Biochemist: The target is a DUF1425 domain-containing protein from Alkanindiges hydrocarboniclasticus.

Target sequence: MHALLITSPQQKISGQIPYLAIQKLITGQQARHLLVQAQLFNSSGARQLIDYRVRWLDTNGIQVDTYMPWQVFSVEARQSAVLKVVAPNMQARDFVLELKRHD

Starting binder sequence: MSFEELFFRALKENPKALEAFKNMDKSPKYKKIARKLLEEEFSKEGVSKEDREAFLPHAIDYHFYKYKKALAKR

Computed backbone of the complex, before any changes:
């Protein structure tokens, strides 16, 4: 099994964006790196731009890095989109997905 | 081969990419050059666009930060 559905995605997500719902949160591996996929649904009538980043964690829950700049992602009005991120190293075993509005 | 191994092999085998990578903090153009050349190498290795976009934007900044931090310790 290469992918696992996170049953309580709020425990792995930091930040809230009005009209943007987390429909699914999946973890797995890609080329021996931790993989994160989040299906986001924009229930508003306007395209939303968001900033995201992932805090990568080791097996003890300690952040494995101290520098991860924000990236921009967009979700069209009334549509879903998939945010896919692969860890930059092979040491990451867990994560927190941080989201905020792109102002 | 892991994406991390491919990343560093691509830099090792492409002097233009390595030079741009080392200078990413000097101008935005160097990050664009390094990113473009890394994308091309990942594509040649059969890595899908979806996977390249999932890995490279984060990995390039992460590894550059580590590179600069290692230099500062000397």

Structural biologist: All structures and binding effects here are computational predictions, with no experimental measurements behind them.

Biochemist: Binder A54, in helix 4, packs against target K84, V85 and V86 and makes a backbone-to-backbone hydrogen bond with V86. What verdict would you give A54D?

Structural biologist: Unfavourable; predicted binding drops sharply. The aspartate hydrogen-bonds to target Q30 and forms a salt bridge with K84, but the backbone bond disappears, as does binder D51's salt bridge to K84. The larger side chain probably prevents a close approach to the target strand.

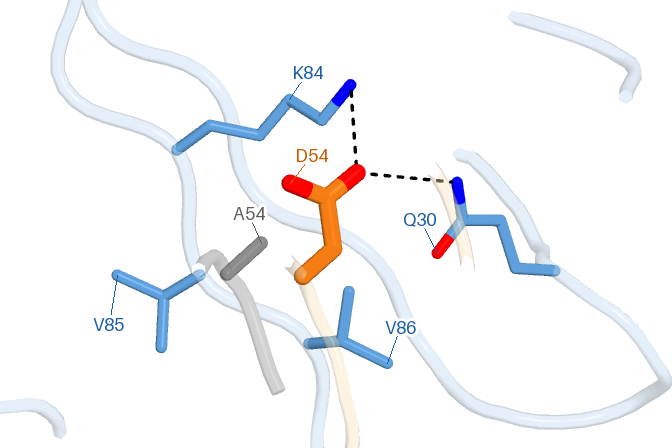
A54D beside target Q30, K84, V85 and V86, with the old side chain gray, the new one orange and target residues blue. These views use one predicted model apiece and draw its polar contacts as dashes; the text counts only contacts that most of the models share.

Biochemist: Next is S2T+A54Y+H58N. Besides A54 on that strand, binder S2 rests on target R32 and M90, and H58 on M68, Q71 and V85. True or false: predicted binding changes very little.

Structural biologist: False; it deteriorates badly, and no reliable bound arrangement emerges. Tyrosine may crowd the strand, though the replacements cannot be judged separately.

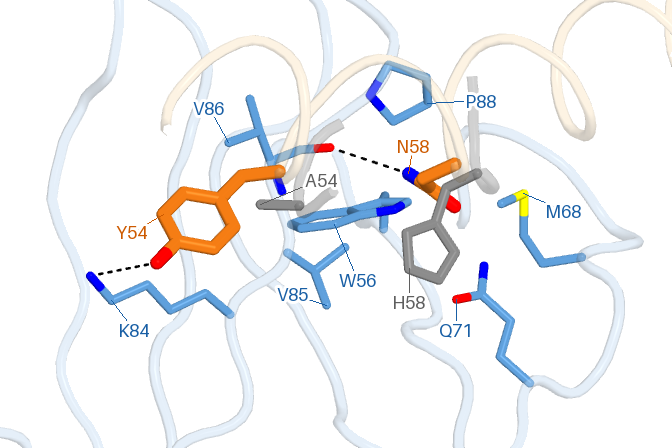
H58N and A54Y near target M68, Q71, K84, V85 and V86.

Biochemist: Binder F3, in helix 1, lies against target Q30, A31, H33 and V86; A54 meets the strand, and P57 grazes Q71. Does F3V+A54V+P57T improve or worsen predicted binding?

Structural biologist: It worsens it greatly, leaving the binder's placement uncertain. Losing the ring at 3 or adding a branched side chain at 54 could be responsible.

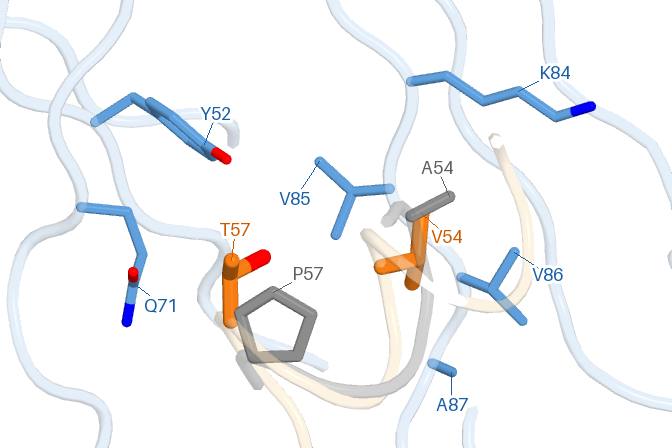
A54V and P57T laid onto the earlier design's pose, near target Q71, K84, V85 and V86.

Biochemist: What is your verdict on F3Y+P57T, changing that same ring and the proline beside target Q71?

Structural biologist: Favourable; predicted binding goes up, and this becomes the working design. Y3 keeps the ring's packing and the backbone hydrogen bond to target H33, and adds a hydrogen bond to Q30. T57 settles against Q71, and removing proline may ease helix 4. Either replacement could supply the gain.

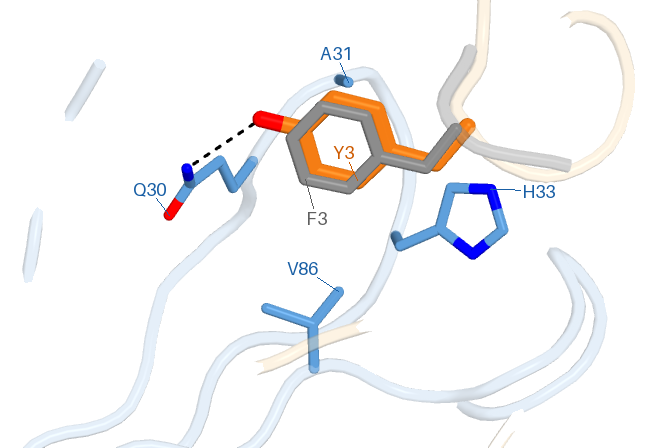
F3Y among target Q30, A31, H33 and V86.

Biochemist: Binder E50 forms a salt bridge with target K84, and Y65 leans on target Y67. True or false: E50D+Y65I leaves predicted binding close to the working design's.

Structural biologist: False; it falls steeply, with no dependable model of the complex. Aspartate has less reach and isoleucine lacks the aromatic face, but which matters is unresolved.

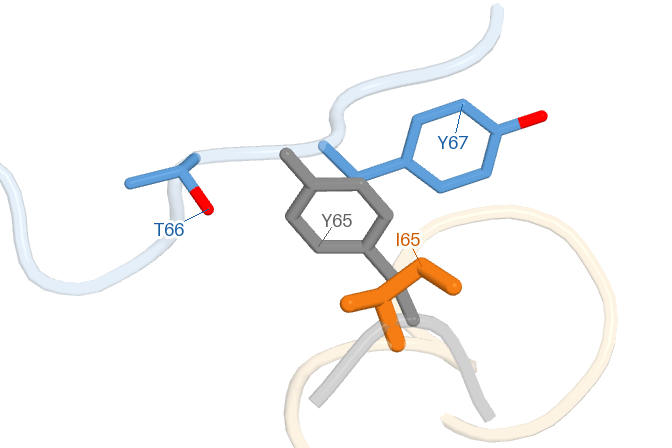
Y65I laid onto the earlier design's pose, beside target T66 and Y67.

Biochemist: Is S2I+E50D+A54D predicted to help or hurt? The original residues touch target R32 and M90, K84, and the strand around V86, respectively.

Structural biologist: It hurts considerably in the prediction. I2 keeps serine's partners, but D50 has no lasting contact. D54 again pairs with target K84, while its backbone bond and binder D51's salt bridge vanish. That resemblance to A54D alone makes it the main suspect.

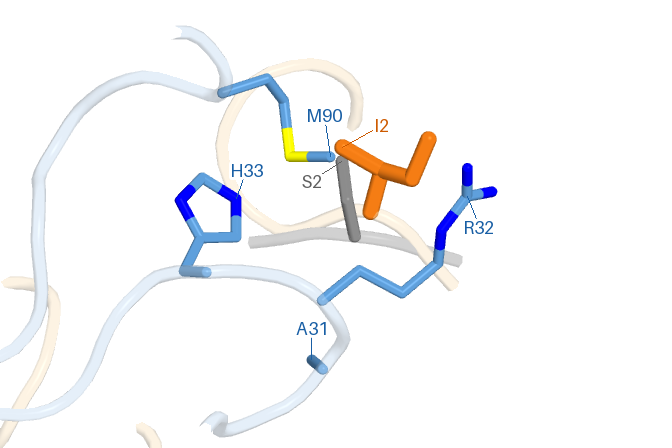
S2I near target A31, R32, H33 and M90.

Biochemist: Binder R35 and E39, in helix 3, have no steady target contact, and H58 now only brushes target M68. Your verdict on R35H+E39M+H58Q?

Structural biologist: Favourable; predicted binding rises, and all three join the working design. Q58 packs against target M68, V85 and P88, while H35 and M39 stay off the interface. Flexible glutamine plausibly fits this largely nonpolar patch better than a rigid ring, although it is not tested alone here.

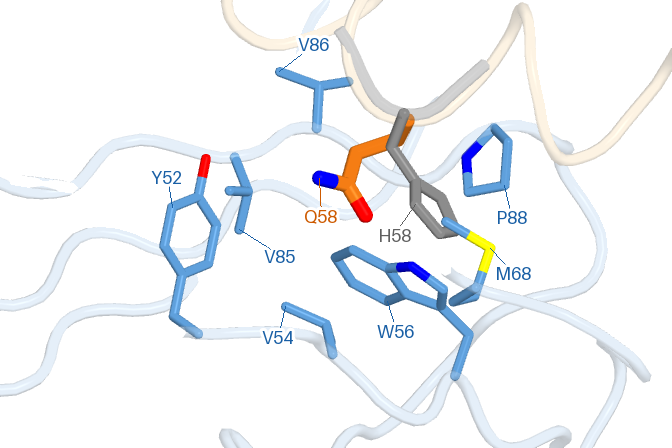
H58Q near target W56, M68, V85 and P88.

Biochemist: Binder E50 and D51 both pair with target K84, D51 also hydrogen-bonds to Q30, and Y65 contacts Y67. True or false: E50D+D51E+Y65M barely changes predicted binding.

Structural biologist: True, so the working design stays. The swapped acids retain their salt bridges, though E51 loses the hydrogen bond, and M65 merely skims target T66, Y67 and P69. Preserving the charge pairing may be enough here.

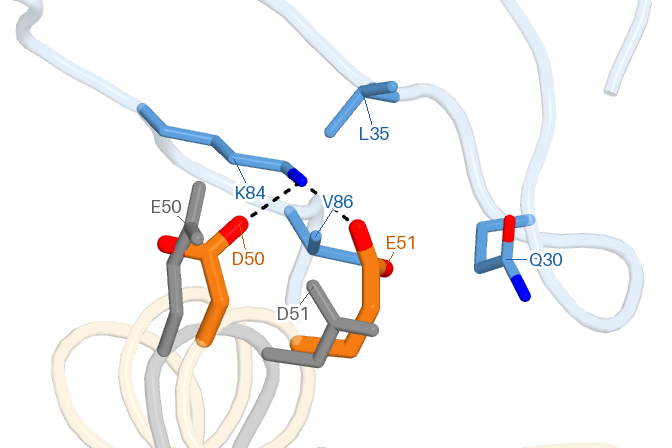
D51E and E50D near target Q30, L35, K84 and V86.

Biochemist: Binder K66, in helix 4, makes no persistent target contact. Does K66Q improve or worsen predicted binding?

Structural biologist: It improves it and is carried forward. Q66 lightly touches target V64 and D65, and binder Y62 gains packing on V64. The helix may sit better against that loop, but such modest changes explain the gain only partly.

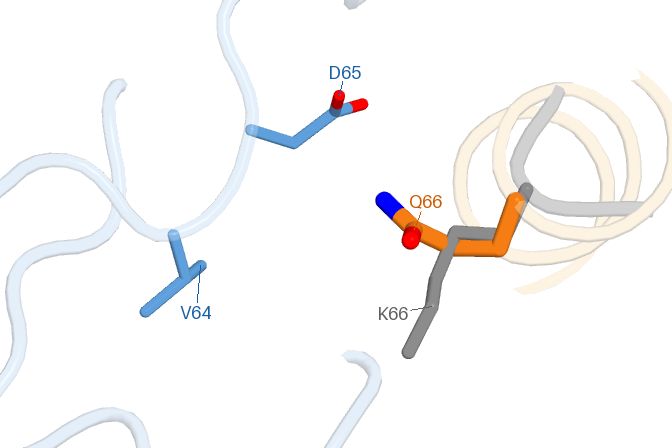
K66Q beside target V64 and D65.

Biochemist: In this working design, binder Q58 hydrogen-bonds to target W56 and packs against W56, M68, V85 and P88. How would you judge Q58N?

Structural biologist: Unfavourable; predicted binding goes down. Asparagine loses the W56 bond and only grazes target Q71 and V85. Binder T57 gains packing on Q71, but A54 loses V85 and Y62 loses V64. The same amide, one methylene shorter, apparently cannot reach far enough.

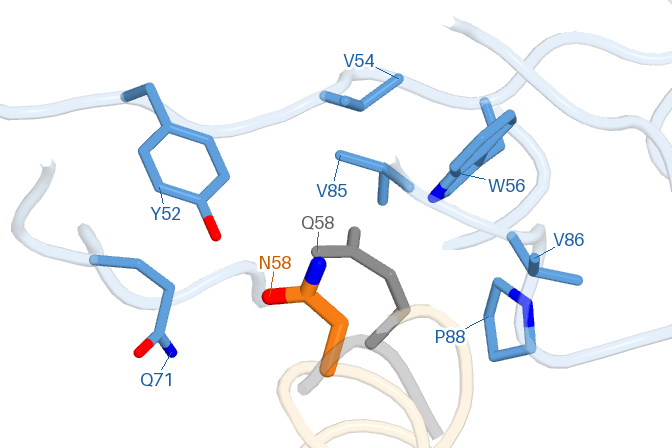
Q58N near target W56, Q71, V85 and P88.

Biochemist: Binder Y62 covers target V64, D65, P88 and N89 and hydrogen-bonds to N89, while Y65 meets Y67. True or false: Y62T+Y65M has little effect on predicted binding.

Structural biologist: False; it deteriorates severely, and the binder has no convincing position. Y65M appeared in a neutral design, so suspicion falls on Y62T. Threonine is probably too small to span those target loops.

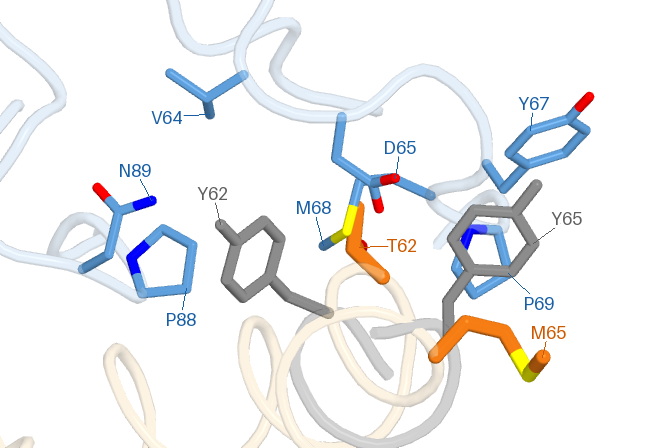
Y62T and Y65M laid onto the earlier design's pose, near target V64, D65, Y67, P88 and N89.

Biochemist: Binder A59 sits against target P88, with E50 on K84 and Y65 on Y67. Does E50Q+A59W+Y65F strengthen or weaken predicted binding?

Structural biologist: It weakens it greatly, and the modelled complex is unreliable. Tryptophan may not fit where alanine meets the proline, though the lost charge at 50 or hydroxyl at 65 could contribute.

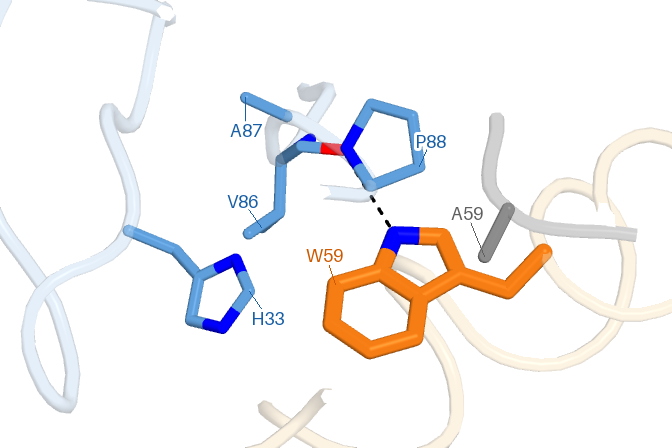
A59W near target H33, V86, A87 and P88.

Biochemist: Binder Y3 hydrogen-bonds to target Q30 and packs on Q30, A31, H33 and V86, while E50 pairs with K84. What verdict does Y3L+E50S get?

Structural biologist: Neutral; predicted binding is flat, and the working design stands. Leucine gives up the Q30 bond and V86 contact but keeps its other packing and the backbone bond to H33. S50 hydrogen-bonds to K84. These substitutes seem sufficient, even with binder S2 losing R32 and F55 losing H33.

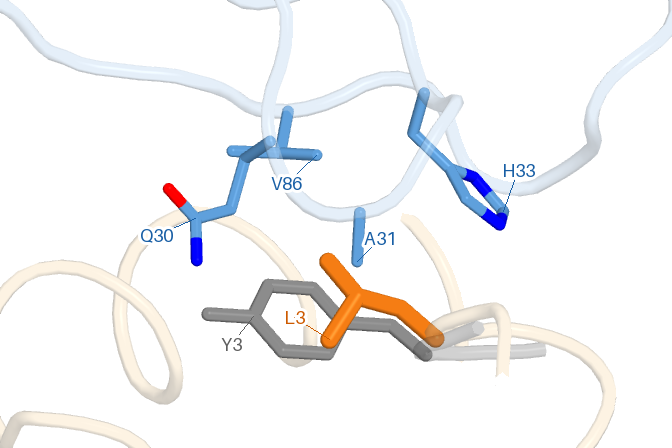
Y3L among target Q30, A31, H33 and V86.

Biochemist: Binder Y30 and A72 have no stable target contacts, and Q66 just reaches target V64 and D65. True or false: Y30F+Q66K+A72K hardly alters predicted binding.

Structural biologist: True, and none is kept. None of the new side chains engages the target steadily. Restoring lysine might be expected to undo the earlier gain, so either its companions compensate or glutamine's advantage is fragile. The contacts do not settle it.

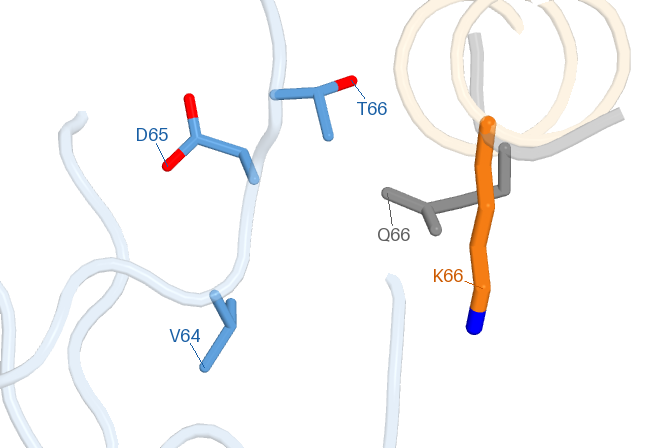
Q66K near target V64, D65 and T66.

Biochemist: Binder F55 packs against target H33, V86, A87 and P88, and Q58 bonds to W56. Is predicted binding better or worse with F55P+Q58E?

Structural biologist: Far worse, with no trustworthy docking. Proline removes a broad aromatic contact and may distort helix 4, while glutamate brings charge to a mostly nonpolar patch. Either might be enough.

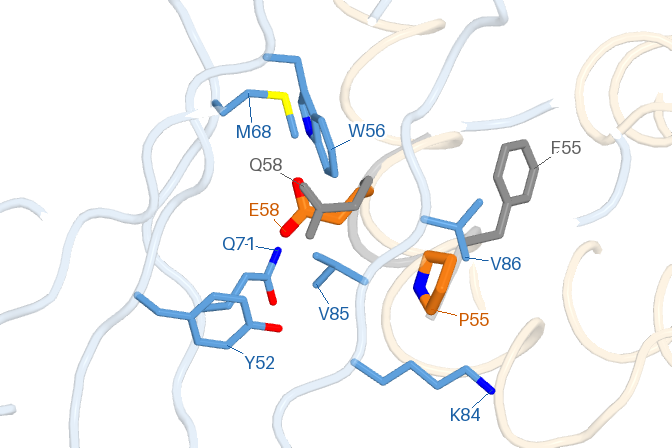
Q58E and F55P laid onto the earlier design's pose, near target W56, M68, V85 and V86.

Biochemist: Binder E5 forms a salt bridge with target R32, A59 touches P88, and Y65 touches Y67. Your verdict on E5Y+A59R+Y65L?

Structural biologist: Unfavourable; predicted binding drops sharply, and where the binder sits is unclear. Arginine, like tryptophan, may be too large at 59, but this design also removes an acid and an aromatic ring from the interface.

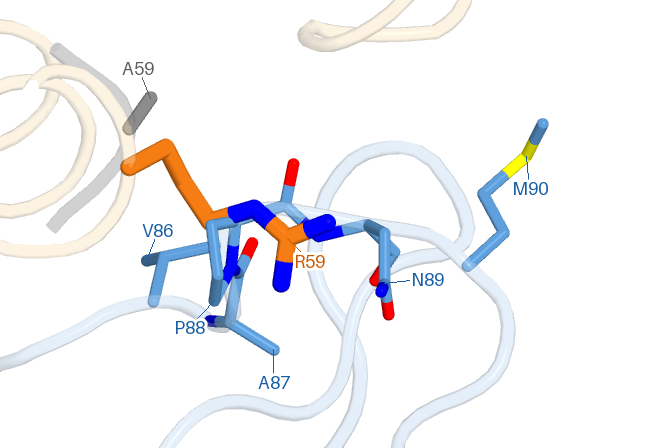
A59R laid onto the earlier design's pose, near target A87, P88 and N89.

Biochemist: E5D+A54M changes the partner of target R32 and the alanine backbone-bonded to V86. True or false: predicted binding stays about level.

Structural biologist: False; it deteriorates heavily. D5 loses the salt bridge and only brushes target M90. M54 packs on L35, K84, V85 and V86, yet the backbone bond goes, along with binder D51's salt bridge. Extra packing seems a poor exchange for those links.

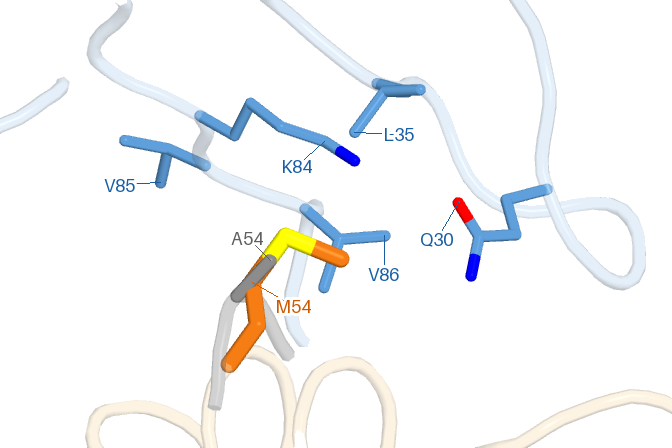
A54M near target L35, K84, V85 and V86.

Biochemist: With binder S2 on target R32 and M90, A54 on the strand and Q58 reaching W56, does S2T+A54Y+Q58N improve or worsen predicted binding?

Structural biologist: It worsens it greatly. T2 keeps serine's contacts, but Y54 holds only target K84 and N58 only M68. The hydrogen bonds to V86 and W56 are gone. Q58N alone is predicted to cost less, so crowding at 54 probably adds to the damage.

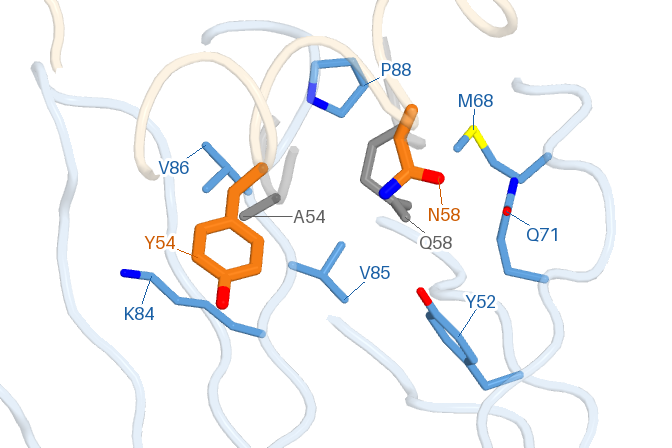
Q58N and A54Y near target M68, K84, V85 and V86.

Biochemist: Binder D51 hydrogen-bonds to target Q30 and pairs with K84, near A54's backbone link to V86. How do you rate D51E+A54I?

Structural biologist: Unfavourable; predicted binding falls a long way. I54 packs on target K84, V85 and V86 without the backbone bond, and E51 keeps only its packing on Q30. Since D51E appeared in a neutral design, isoleucine's bulk is the likelier cause.

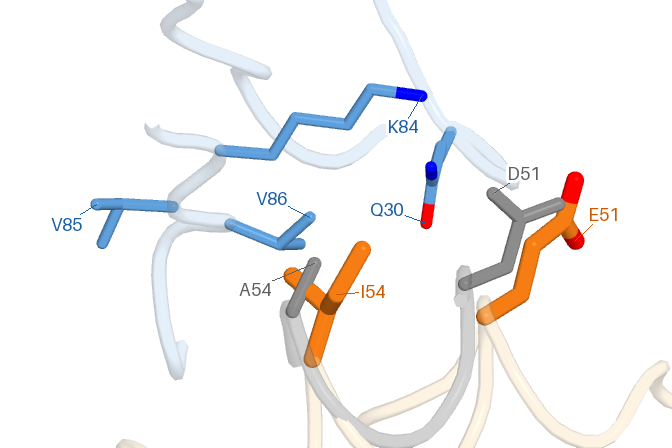
A54I and D51E near target Q30, K84, V85 and V86.

Biochemist: Which design comes out best overall?

Structural biologist: The one carrying F3Y+R35H+E39M+P57T+H58Q+K66Q. It is predicted to bind far better than the start, with a confidently modelled interface.

Final binder sequence: MSYEELFFRALKENPKALEAFKNMDKSPKYKKIAHKLLMEEFSKEGVSKEDREAFLTQAIDYHFYQYKKALAKR

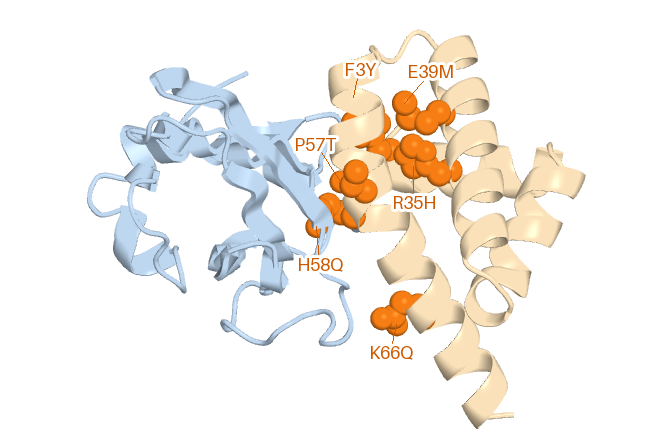
The final complex, with the target pale blue, the binder pale orange and side chains that differ from the start shown as orange spheres.

Biochemist: So what does this target want from a binder?

Structural biologist: The predictions favor a helix lying close against the target strand at K84 to V86 and the loop beyond. Alanine at binder 54 allows the backbone bond to V86, and every design with something larger there fares much worse. Glutamine at 58 reaches target W56 and packs on M68, V85 and P88. Aromatic F55 and Y62 and small A59 surround P88, though the evidence for them comes from combined replacements.

At the binder's N-terminal end, they favor tyrosine or leucine at 3 against target H33, and probably glutamate at 5 for R32. Target K84 suits an acid at binder 51 and an acidic or small polar partner at 50. Threonine at 57 and glutamine at 66 are reasonable but less certain choices. Avoid bulk at 54 and probably 59, a shortened amide at 58, and stripping the rings from 55 or 62.